# Side-chain chemistry at an antibody interface with HybG

The hydrogenase maturation factor HybG, from Pseudomonadota, poses a mixed chemical problem. Its site combines nonpolar side chains on β-strands with an acidic loop, so a binder must exclude water from one surface while accommodating charge on the other.

Target sequence: MCIGIPGKVTAVGRDSLQLATADVGGIAVKINISLIDEDDPQALIGQWVLIHVGFAMSLIDEEAALETLAALENMRTVGSAGAEY

Starting antibody Fv: VH: EVQLLESGGGLVQPGGSLRLSCAASGFTFDFDFASWVRQAPGKGLEWVSSIMWDGSHTYYADSVKGRFTISRDNSKNTLYLQMNSLRAEDTAVYYCARVYLGRSPKYSGLIVWGQGTTVTVSS VL: QAVLTQPASLSASPGASASLTCTLRSGLRVRYEYIYWYQQKPGSPPQYLLRYRSDSRKQQGSGVPSRFSGSKDASANAGILLISGLQSEDEADYYCMILHFFQFVFGGGTKLTVL

Here is the predicted structure of the unmutated complex.
């Protein structure tokens, strides 16, 4: 099952690697942002993305992100299978 | 310029097997994901399967899970689709596609398509 | 419910404009998606036309005339392919697509007839 993990972009790289940093449940995660290309990558800071296999898949609004995180935390608490990351 | 060429299509009886190949020529990047997409006669485009650049993740449409296996051989720049337990509804033109994920902005999200190979499943 | 919905057919006159819509289902927001557009003529593979996320984030396919353009209608949660100055060779099937978790998600296609 493919499940995107929400993360909030906290930094974007200045090199040619198209990498950014996202906060996922308090943990900094390096992500590839090539699929959600922006004119000014700095504009991604503070925005939410769905993360899968180290790539940002899409942007999502904050309400959707927080609802998804709450659902994933509930699944983890009751012993449900974890998301593929 | 990158070109994709599918092969391995043909006529097969229900329950039979075929292996499709998709050879890439020209310059390729280290990072992509590759897919098979099919189109039944008179129907729309249907995604079949995808595979990551290193084979670490594979994805299948529900209609083919357990019957089809996607694989790739990066040393030969070739994508494969092993199709087992074929059914009449698998009759279609099969296209391969590659989506560049590269680190260069000018290639990111670029999709290259093959020209298709025809699979006919009929008694 | 289909992920992407396109009307099955559309007719327009030569020289006019056609707007082809691609509506995303509830749970997806068009404002965040690159919408890819393909043209397909009988007997041929799909041909890439363009992709559109915003006016600053778009790409025209090589050799695709500028009379093909992309846009969005956020209130309808839809991507739009605009074809202006319609010509007889524009008669074709048109598919929209999004990349979702490394999967190609296609609309059902719109058959454009140029009368």
């Amino acid at each position: 099952m493919c499940i995107g993990i929400p993360g909030k972009v906290t930094a974007v790289g200045r090199d040619s690697l198209q990498l950014a940093t996202a906060d996922v449940g308090g943990i900094a995660v390096k992500i590839n942002i090539s699929l959600i290309d922006e004119d000014d990558p700095q504009a991604l800071i503070g925005q939410w993305v769905l993360i899968h296999v180290g790539f940002a898949m899409s942007l999502i609004d904050e309400e959707a992100a927080l609802e998804t995180l709450a659902a994933l935390e509930n699944m983890r608490t009751v012993g449900s299978a974890g998301a593929e990351y | 310029e990158v070109q994709l060429l599918e092969s391995g299509g043909g006529l097969v009886q229900p329950g039979g097997s075929l292996r499709l190949s998709c050879a890439a020529s020209g310059f390729t990047f280290d990072f992509d994901f590759a897919s098979w997409v099919r189109q039944a006669p008179g129907k729309g485009l249907e995604w079949v399967s995808s595979i990551m650049w290193d084979g670490s993740h594979t994805y299948y449409a529900d209609s083919v899970k357990g019957r089809f296996t996607i694989s790739r051989d990066n040393s030969k720049n070739t994508l494969y689709l092993q199709m087992n337990s074929l059914r009449a509804e698998d009759t279609a033109v099969y296209y391969c596609a590659r989506v560049y994920l590269g680190r260069s902005p000018k290639y990111s999200g670029l999709i290259v398509w093959g020209q298709g190979t025809t699979v006919t499943v009929s008694s | 419910q289909a992920v992407l919905t396109q009307p099955a057919s559309l007719s327009a006159s030569p020289g006019a404009s056609a707007s082809l819509t691609c509506t995303l289902r509830s749970g997806l927001r068009v404002r965040y998606e690159y919408i890819y557009w393909y043209q397909q003529k009988p007997g041929s593979p799909p041909q890439y036309l363009l992709r559109y996320r915003s006016d600053s984030r778009k790409q025209q396919g090589s050799g695709v005339p500028s009379r093909f353009s992309g846009s969005k209608d956020a209130s309808a949660n839809a991507g739009i392919l605009l074809i202006s100055g319609l010509q007889s060779e524009d008669e074709a099937d048109y598919y929209c697509m999004i990349l979702h978790f490394f999967q190609f998600v296609f609309g059902g296609g719109t058959k454009l007839t140029v009368l």

The prefixes H: and L: mark the binder's heavy and light chains, target residues are unprefixed, and each chain is numbered sequentially. All structures and outcomes come from computational prediction, with nothing measured in the laboratory. Each trial modifies the parent, the best design so far, and mutations are carried forward only where stated.

## L:Arginine 57 to phenylalanine and L:glutamine 103 to methionine

For this double variant, predicted affinity declines. In the parent, L:Arg57 of CDR-L2 forms salt bridges with Asp37 and Asp39, while L:Gln103 only grazes Cys2. The variant cannot be placed reliably. A nonpolar ring may suit the acidic loop poorly, but neither mutation is tested alone.

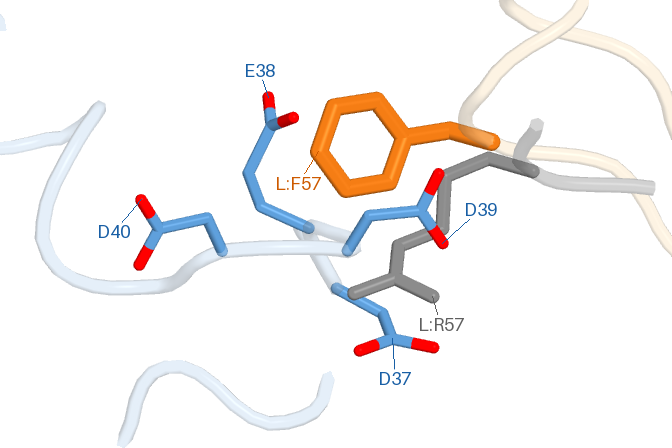
L:Arginine 57 (gray) to phenylalanine (orange), overlaid on the parent's pose, with target Asp37, Glu38 and Asp39 in blue. In every panel, a dashed line is a polar contact in that particular model; a bond that most other predictions lack is treated as absent in the text.

## L:Phenylalanine 102 to tyrosine

If this mutation were made, binding would probably be severely compromised. L:Phe102 of CDR-L3 nestles among His52, Val53, Phe55 and Met57, and the variant yields no dependable complex. Tyrosine adds only a hydroxyl, which suggests that this pocket lacks room or a polar partner for it.

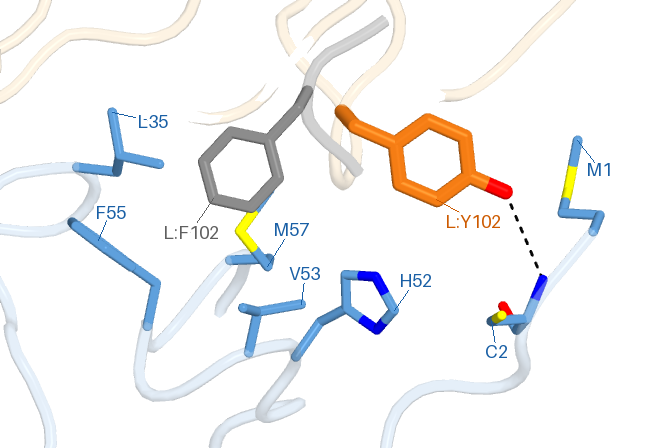
L:Phenylalanine 102 to tyrosine, with His52, Val53, Phe55 and Met57.

## L:Arginine 53 to threonine and L:phenylalanine 101 to threonine

The paired change greatly hurts predicted binding. L:Arg53 pairs with Glu38 and hydrogen-bonds to the backbone of Ile36 and Asp37, while L:Phe101 covers Cys2, Ile3, Gly4, His52 and Met57. The new geometry is uncertain. Threonine seems too short for either role, although the effects cannot be separated.

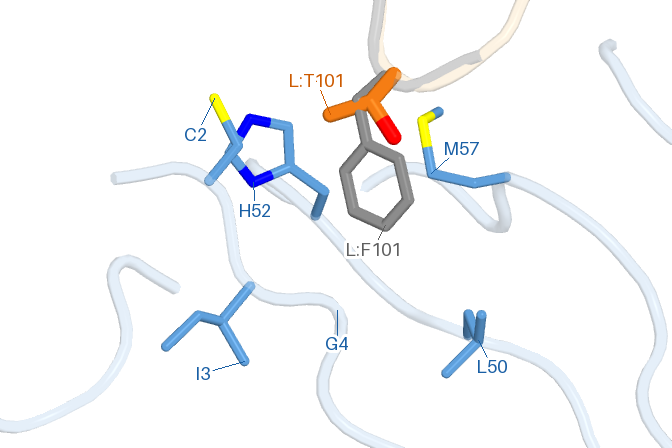
L:Phenylalanine 101 to threonine on the parent's pose, with Cys2, His52 and Met57.

## L:Tyrosine 32 to proline

According to the structural model, proline here decreases binding. L:Tyr32 of CDR-L1 lies against Leu59, Ile60 and Asp61, and no trustworthy arrangement emerges for its replacement. Besides removing the ring, proline restricts the backbone and lacks an amide hydrogen, either of which could disturb the loop's fit.

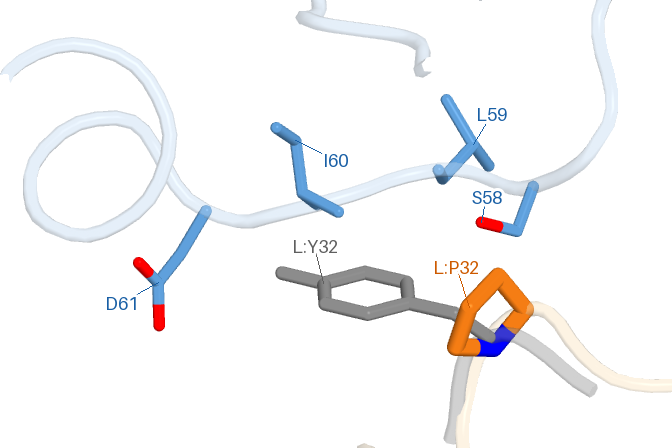
L:Tyrosine 32 to proline on the parent's pose, with Leu59, Ile60 and Asp61.

## H:Arginine 103 to glutamine and L:arginine 57 to lysine

For this variant, computed affinity holds roughly steady. L:Lys57 retains the salt bridges to Asp37 and Asp39 without arginine's hydrogen bonds to the target backbone. H:Gln103 loosens the contact with Leu17, and L:Arg29 now meets Asp61. Neither replaced arginine appears indispensable.

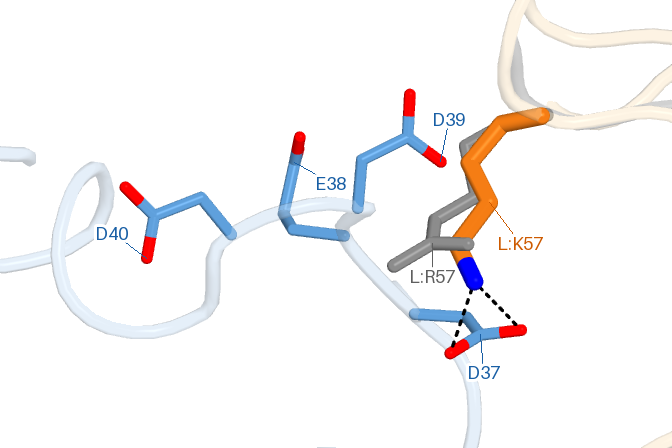
L:Arginine 57 to lysine, with Asp37, Glu38 and Asp39.

## H:Methionine 52 to leucine and H:leucine 101 to isoleucine

This change helps predicted binding, and both mutations pass into the parent. H:Leu52 of CDR-H2 skims Val53, as methionine does. In CDR-H3, H:Ile101 keeps leucine's contact with Leu35 but not Phe55.

Elsewhere, H:Pro105 gains Gln18 and L:Phe101 gains Leu50, while some CDR-L2 hydrogen bonds to the target backbone lapse. The interface may settle differently, but the contacts single out neither mutation.

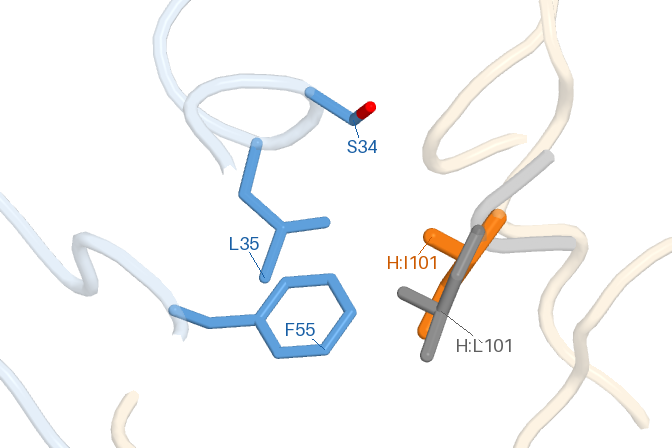
H:Leucine 101 to isoleucine, with Ser34, Leu35 and Phe55.

## H:Leucine 52 to tyrosine and L:phenylalanine 101 to isoleucine

According to the model, these mutations sharply decrease binding, leaving no well-defined complex. Isoleucine is nonpolar but may fail to reproduce the flat ring's fit against Cys2, Gly4, Leu50, His52 and Met57. Crowding by tyrosine near Val53 could also contribute.

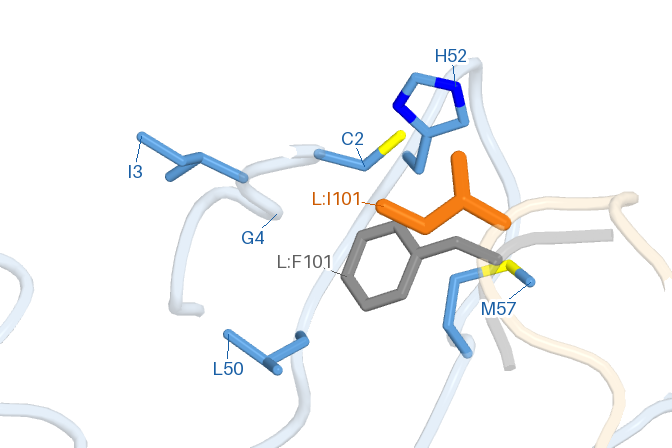
L:Phenylalanine 101 to isoleucine, with Cys2, Leu50, His52 and Met57.

## L:Phenylalanine 101 to tryptophan

For the tryptophan variant, predicted affinity falls. The larger ring keeps phenylalanine's partners and adds Ile3, but L:Tyr32 loses a hydrogen bond to Asp61. The extra bulk may shift the light chain enough to outweigh the wider coverage.

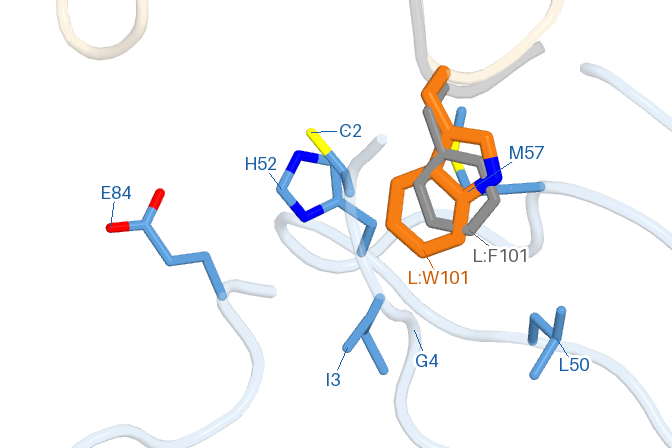
L:Phenylalanine 101 to tryptophan, with Cys2, Ile3, His52 and Met57.

## L:Phenylalanine 102 to tyrosine in the updated parent

If tyrosine were introduced in this background, binding would probably be badly impaired. The parent's ring contacts Leu35 as well as His52, Val53, Phe55 and Met57, and the variant again has no reliable placement. The repetition supports the inference that this pocket disfavors a hydroxyl.

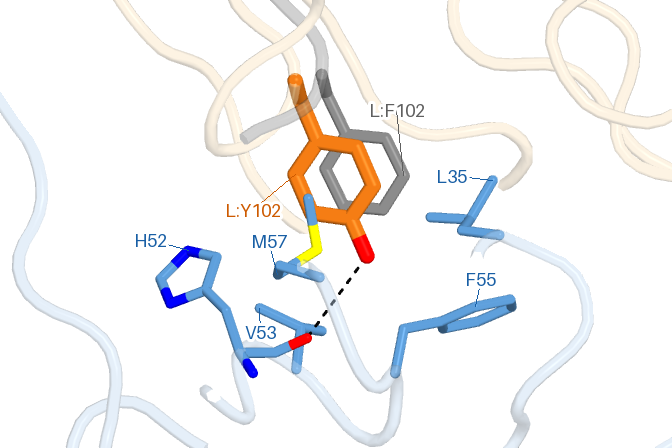
L:Phenylalanine 102 to tyrosine, with Leu35, His52, Val53, Phe55 and Met57.

## H:Leucine 52 to valine

The change to valine hurts modelled binding. Leucine's marginal contact with Val53 disappears, as does that between H:Pro105 and Gln18. So little direct contact explains the result poorly, though a shorter, β-branched residue might support neighboring loops less well.

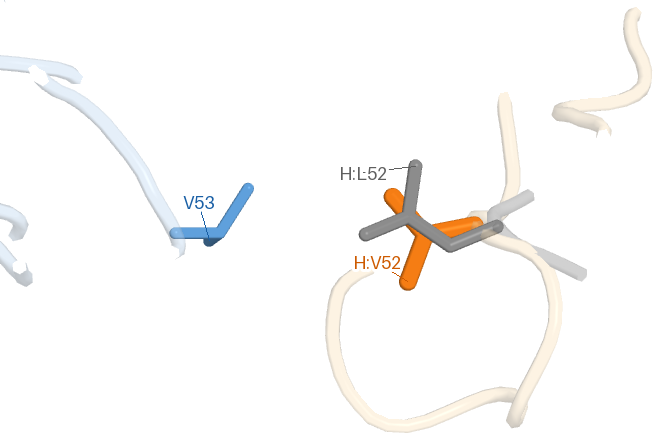
H:Leucine 52 to valine, with Val53.

## H:Tyrosine 59 to threonine and L:arginine 57 to isoleucine

The model indicates that this pair greatly decreases binding. H:Tyr59 rests on Cys2 and hydrogen-bonds to His52, whereas threonine makes no lasting contact. L:Ile57 touches Glu38 but forfeits the salt bridges. The contacts of H:Trp53 with Phe55 and H:Pro105 with Gln18 also go, along with a hydrogen bond from L:Tyr34 to Asp37. Either mutation could underlie these scattered losses.

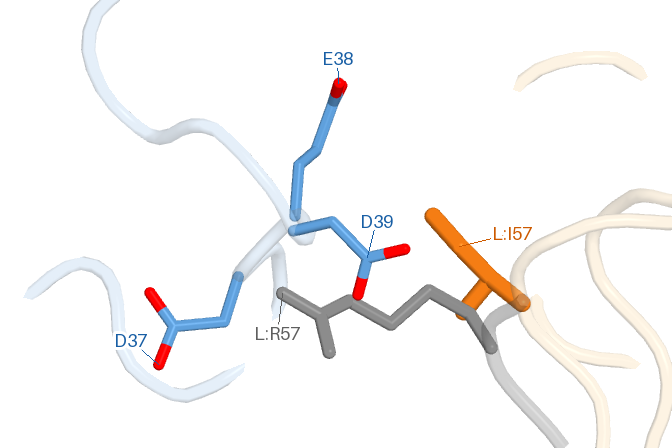
L:Arginine 57 to isoleucine, with Asp37, Glu38 and Asp39.

## L:Arginine 57 to serine

For the serine variant, predicted affinity improves, and it becomes the parent. Serine trades the salt bridges to Asp37 and Asp39 for a hydrogen bond to the Asp37 backbone. L:Arg51 now pairs with Asp37, H:Ser108 bonds to Gln18, and the H:Ile101 backbone bonds to Ser34, although some light-chain contacts lapse. A small polar residue may let the loops seat better while another arginine offsets the charge.

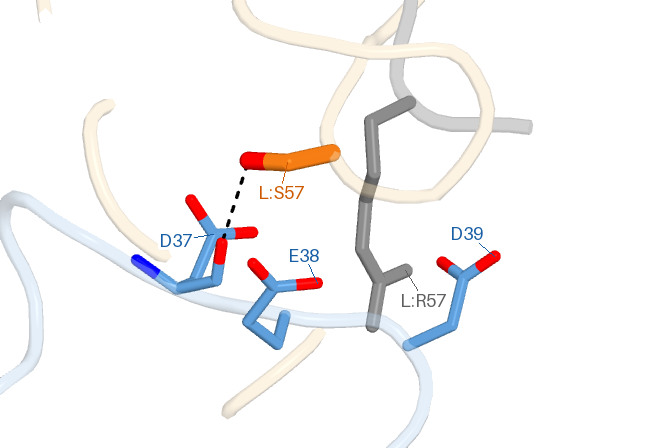
L:Arginine 57 to serine, with Asp37, Glu38 and Asp39.

## L:Serine 57 to aspartate

If aspartate were placed here, binding would be expected to suffer greatly. The variant's position on the target is unresolved. Where serine bonds to the Asp37 backbone, a carboxylate would face Asp37, Glu38 and Asp39, making repulsion the likely cause.

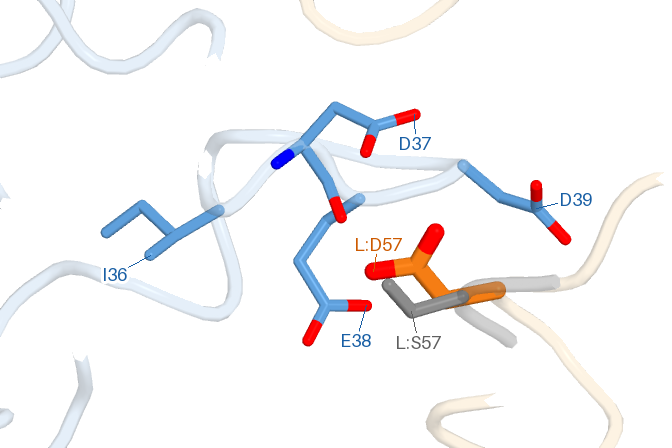
L:Serine 57 to aspartate on the parent's pose, with Asp37, Glu38 and Asp39.

## L:Arginine 53 to asparagine

This change hurts predicted binding. Arginine lies along Ile36, bonds to the backbone of Ile36 and Asp37, and pairs with Glu38, which asparagine merely brushes. Hydrogen bonds rearrange around CDR-H3 and L:Tyr34, apparently without compensating for the lost reach and charge.

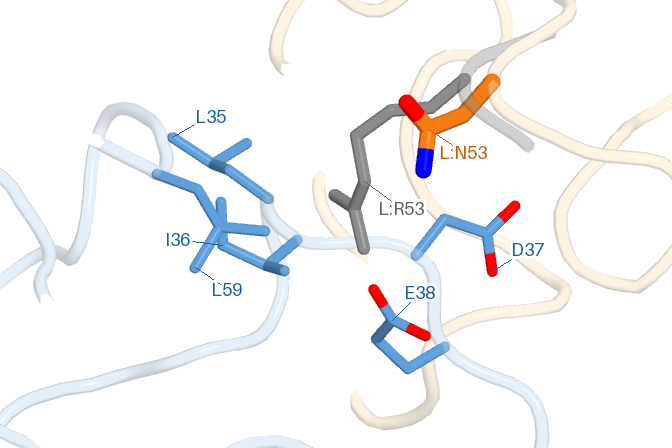
L:Arginine 53 to asparagine, with Ile36, Asp37 and Glu38.

## L:Tyrosine 32 to glycine

According to the structural model, glycine increases binding, and it is carried forward. Tyrosine's contacts with Leu59, Ile60 and Asp61 give way to a hydrogen bond between the backbones of L:Gly32 and Leu59. L:Arg31 bonds to the Ile60 backbone and replaces L:Arg29 as the salt-bridge partner of Asp61. Glycine plausibly permits a close backbone approach that rigid proline cannot.

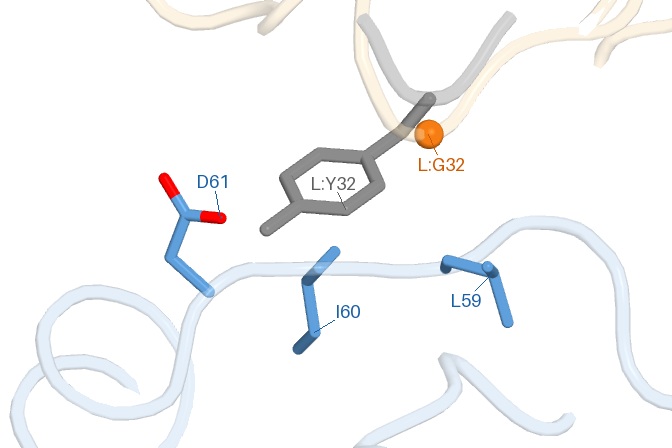
L:Tyrosine 32 to glycine, with Leu59, Ile60 and Asp61.

## H:Arginine 103 to tyrosine and L:tyrosine 34 to histidine

For this double variant, computed affinity declines steeply. H:Tyr103 settles on Leu17, where arginine only skirts Ser16 to Leu19. L:His34 loses tyrosine's contact with Ile36 and its bond to the Asp37 backbone, scarcely reaching Leu35. CDR-H3 also loses bonds to Asn32 and Gln18. The contacts cast suspicion on the histidine, but its effect is not isolated.

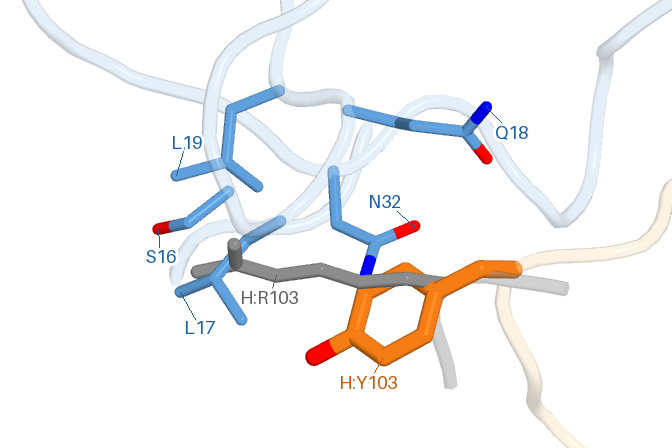
H:Arginine 103 to tyrosine, with Ser16, Leu17, Gln18 and Leu19.

## What the predictions favor against HybG

The best design combines H:methionine 52 to leucine, H:leucine 101 to isoleucine, L:arginine 57 to serine and L:tyrosine 32 to glycine. Its interface is confidently modelled, and its predicted binding is far better than that of the starting Fv.

Final sequence: VH: EVQLLESGGGLVQPGGSLRLSCAASGFTFDFDFASWVRQAPGKGLEWVSSILWDGSHTYYADSVKGRFTISRDNSKNTLYLQMNSLRAEDTAVYYCARVYIGRSPKYSGLIVWGQGTTVTVSS VL: QAVLTQPASLSASPGASASLTCTLRSGLRVRGEYIYWYQQKPGSPPQYLLRYRSDSSKQQGSGVPSRFSGSKDASANAGILLISGLQSEDEADYYCMILHFFQFVFGGGTKLTVL

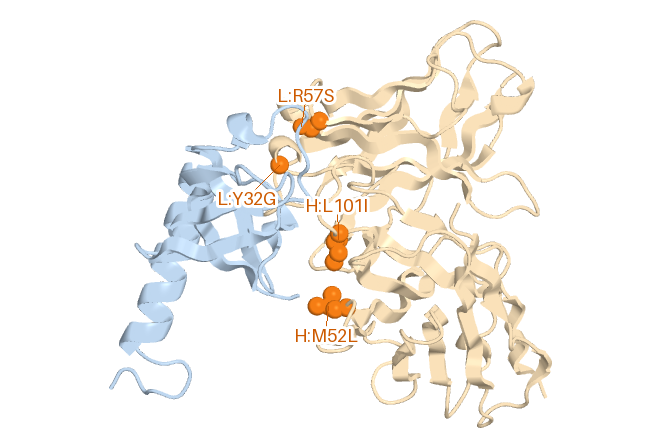
The final complex, with HybG in pale blue, the binder in pale orange and the side chains that differ from the start as orange spheres.

On the nonpolar surface, the predictions favor plain aromatic rings at L:Phe101 and L:Phe102, around His52 and Met57. H:Trp53, H:Tyr59 and H:Ile101 extend this coverage, although their individual contributions are untested. At its edge, H:Leu52 is preferred to valine.

Along the acidic loop, they favor the long, cationic L:Arg53 and the small, polar L:Ser57, with L:Tyr34 probably worth retaining. Beside Leu59, they favor L:Gly32, which lets backbone meet backbone. A large side chain with many contacts is therefore not always the preferred one.

The predictions argue against a hydroxyl on L:Phe102, a larger ring in place of L:Phe101, a short neutral replacement for L:Arg53, proline in place of L:Gly32, and negative charge where L:Ser57 faces the acidic loop.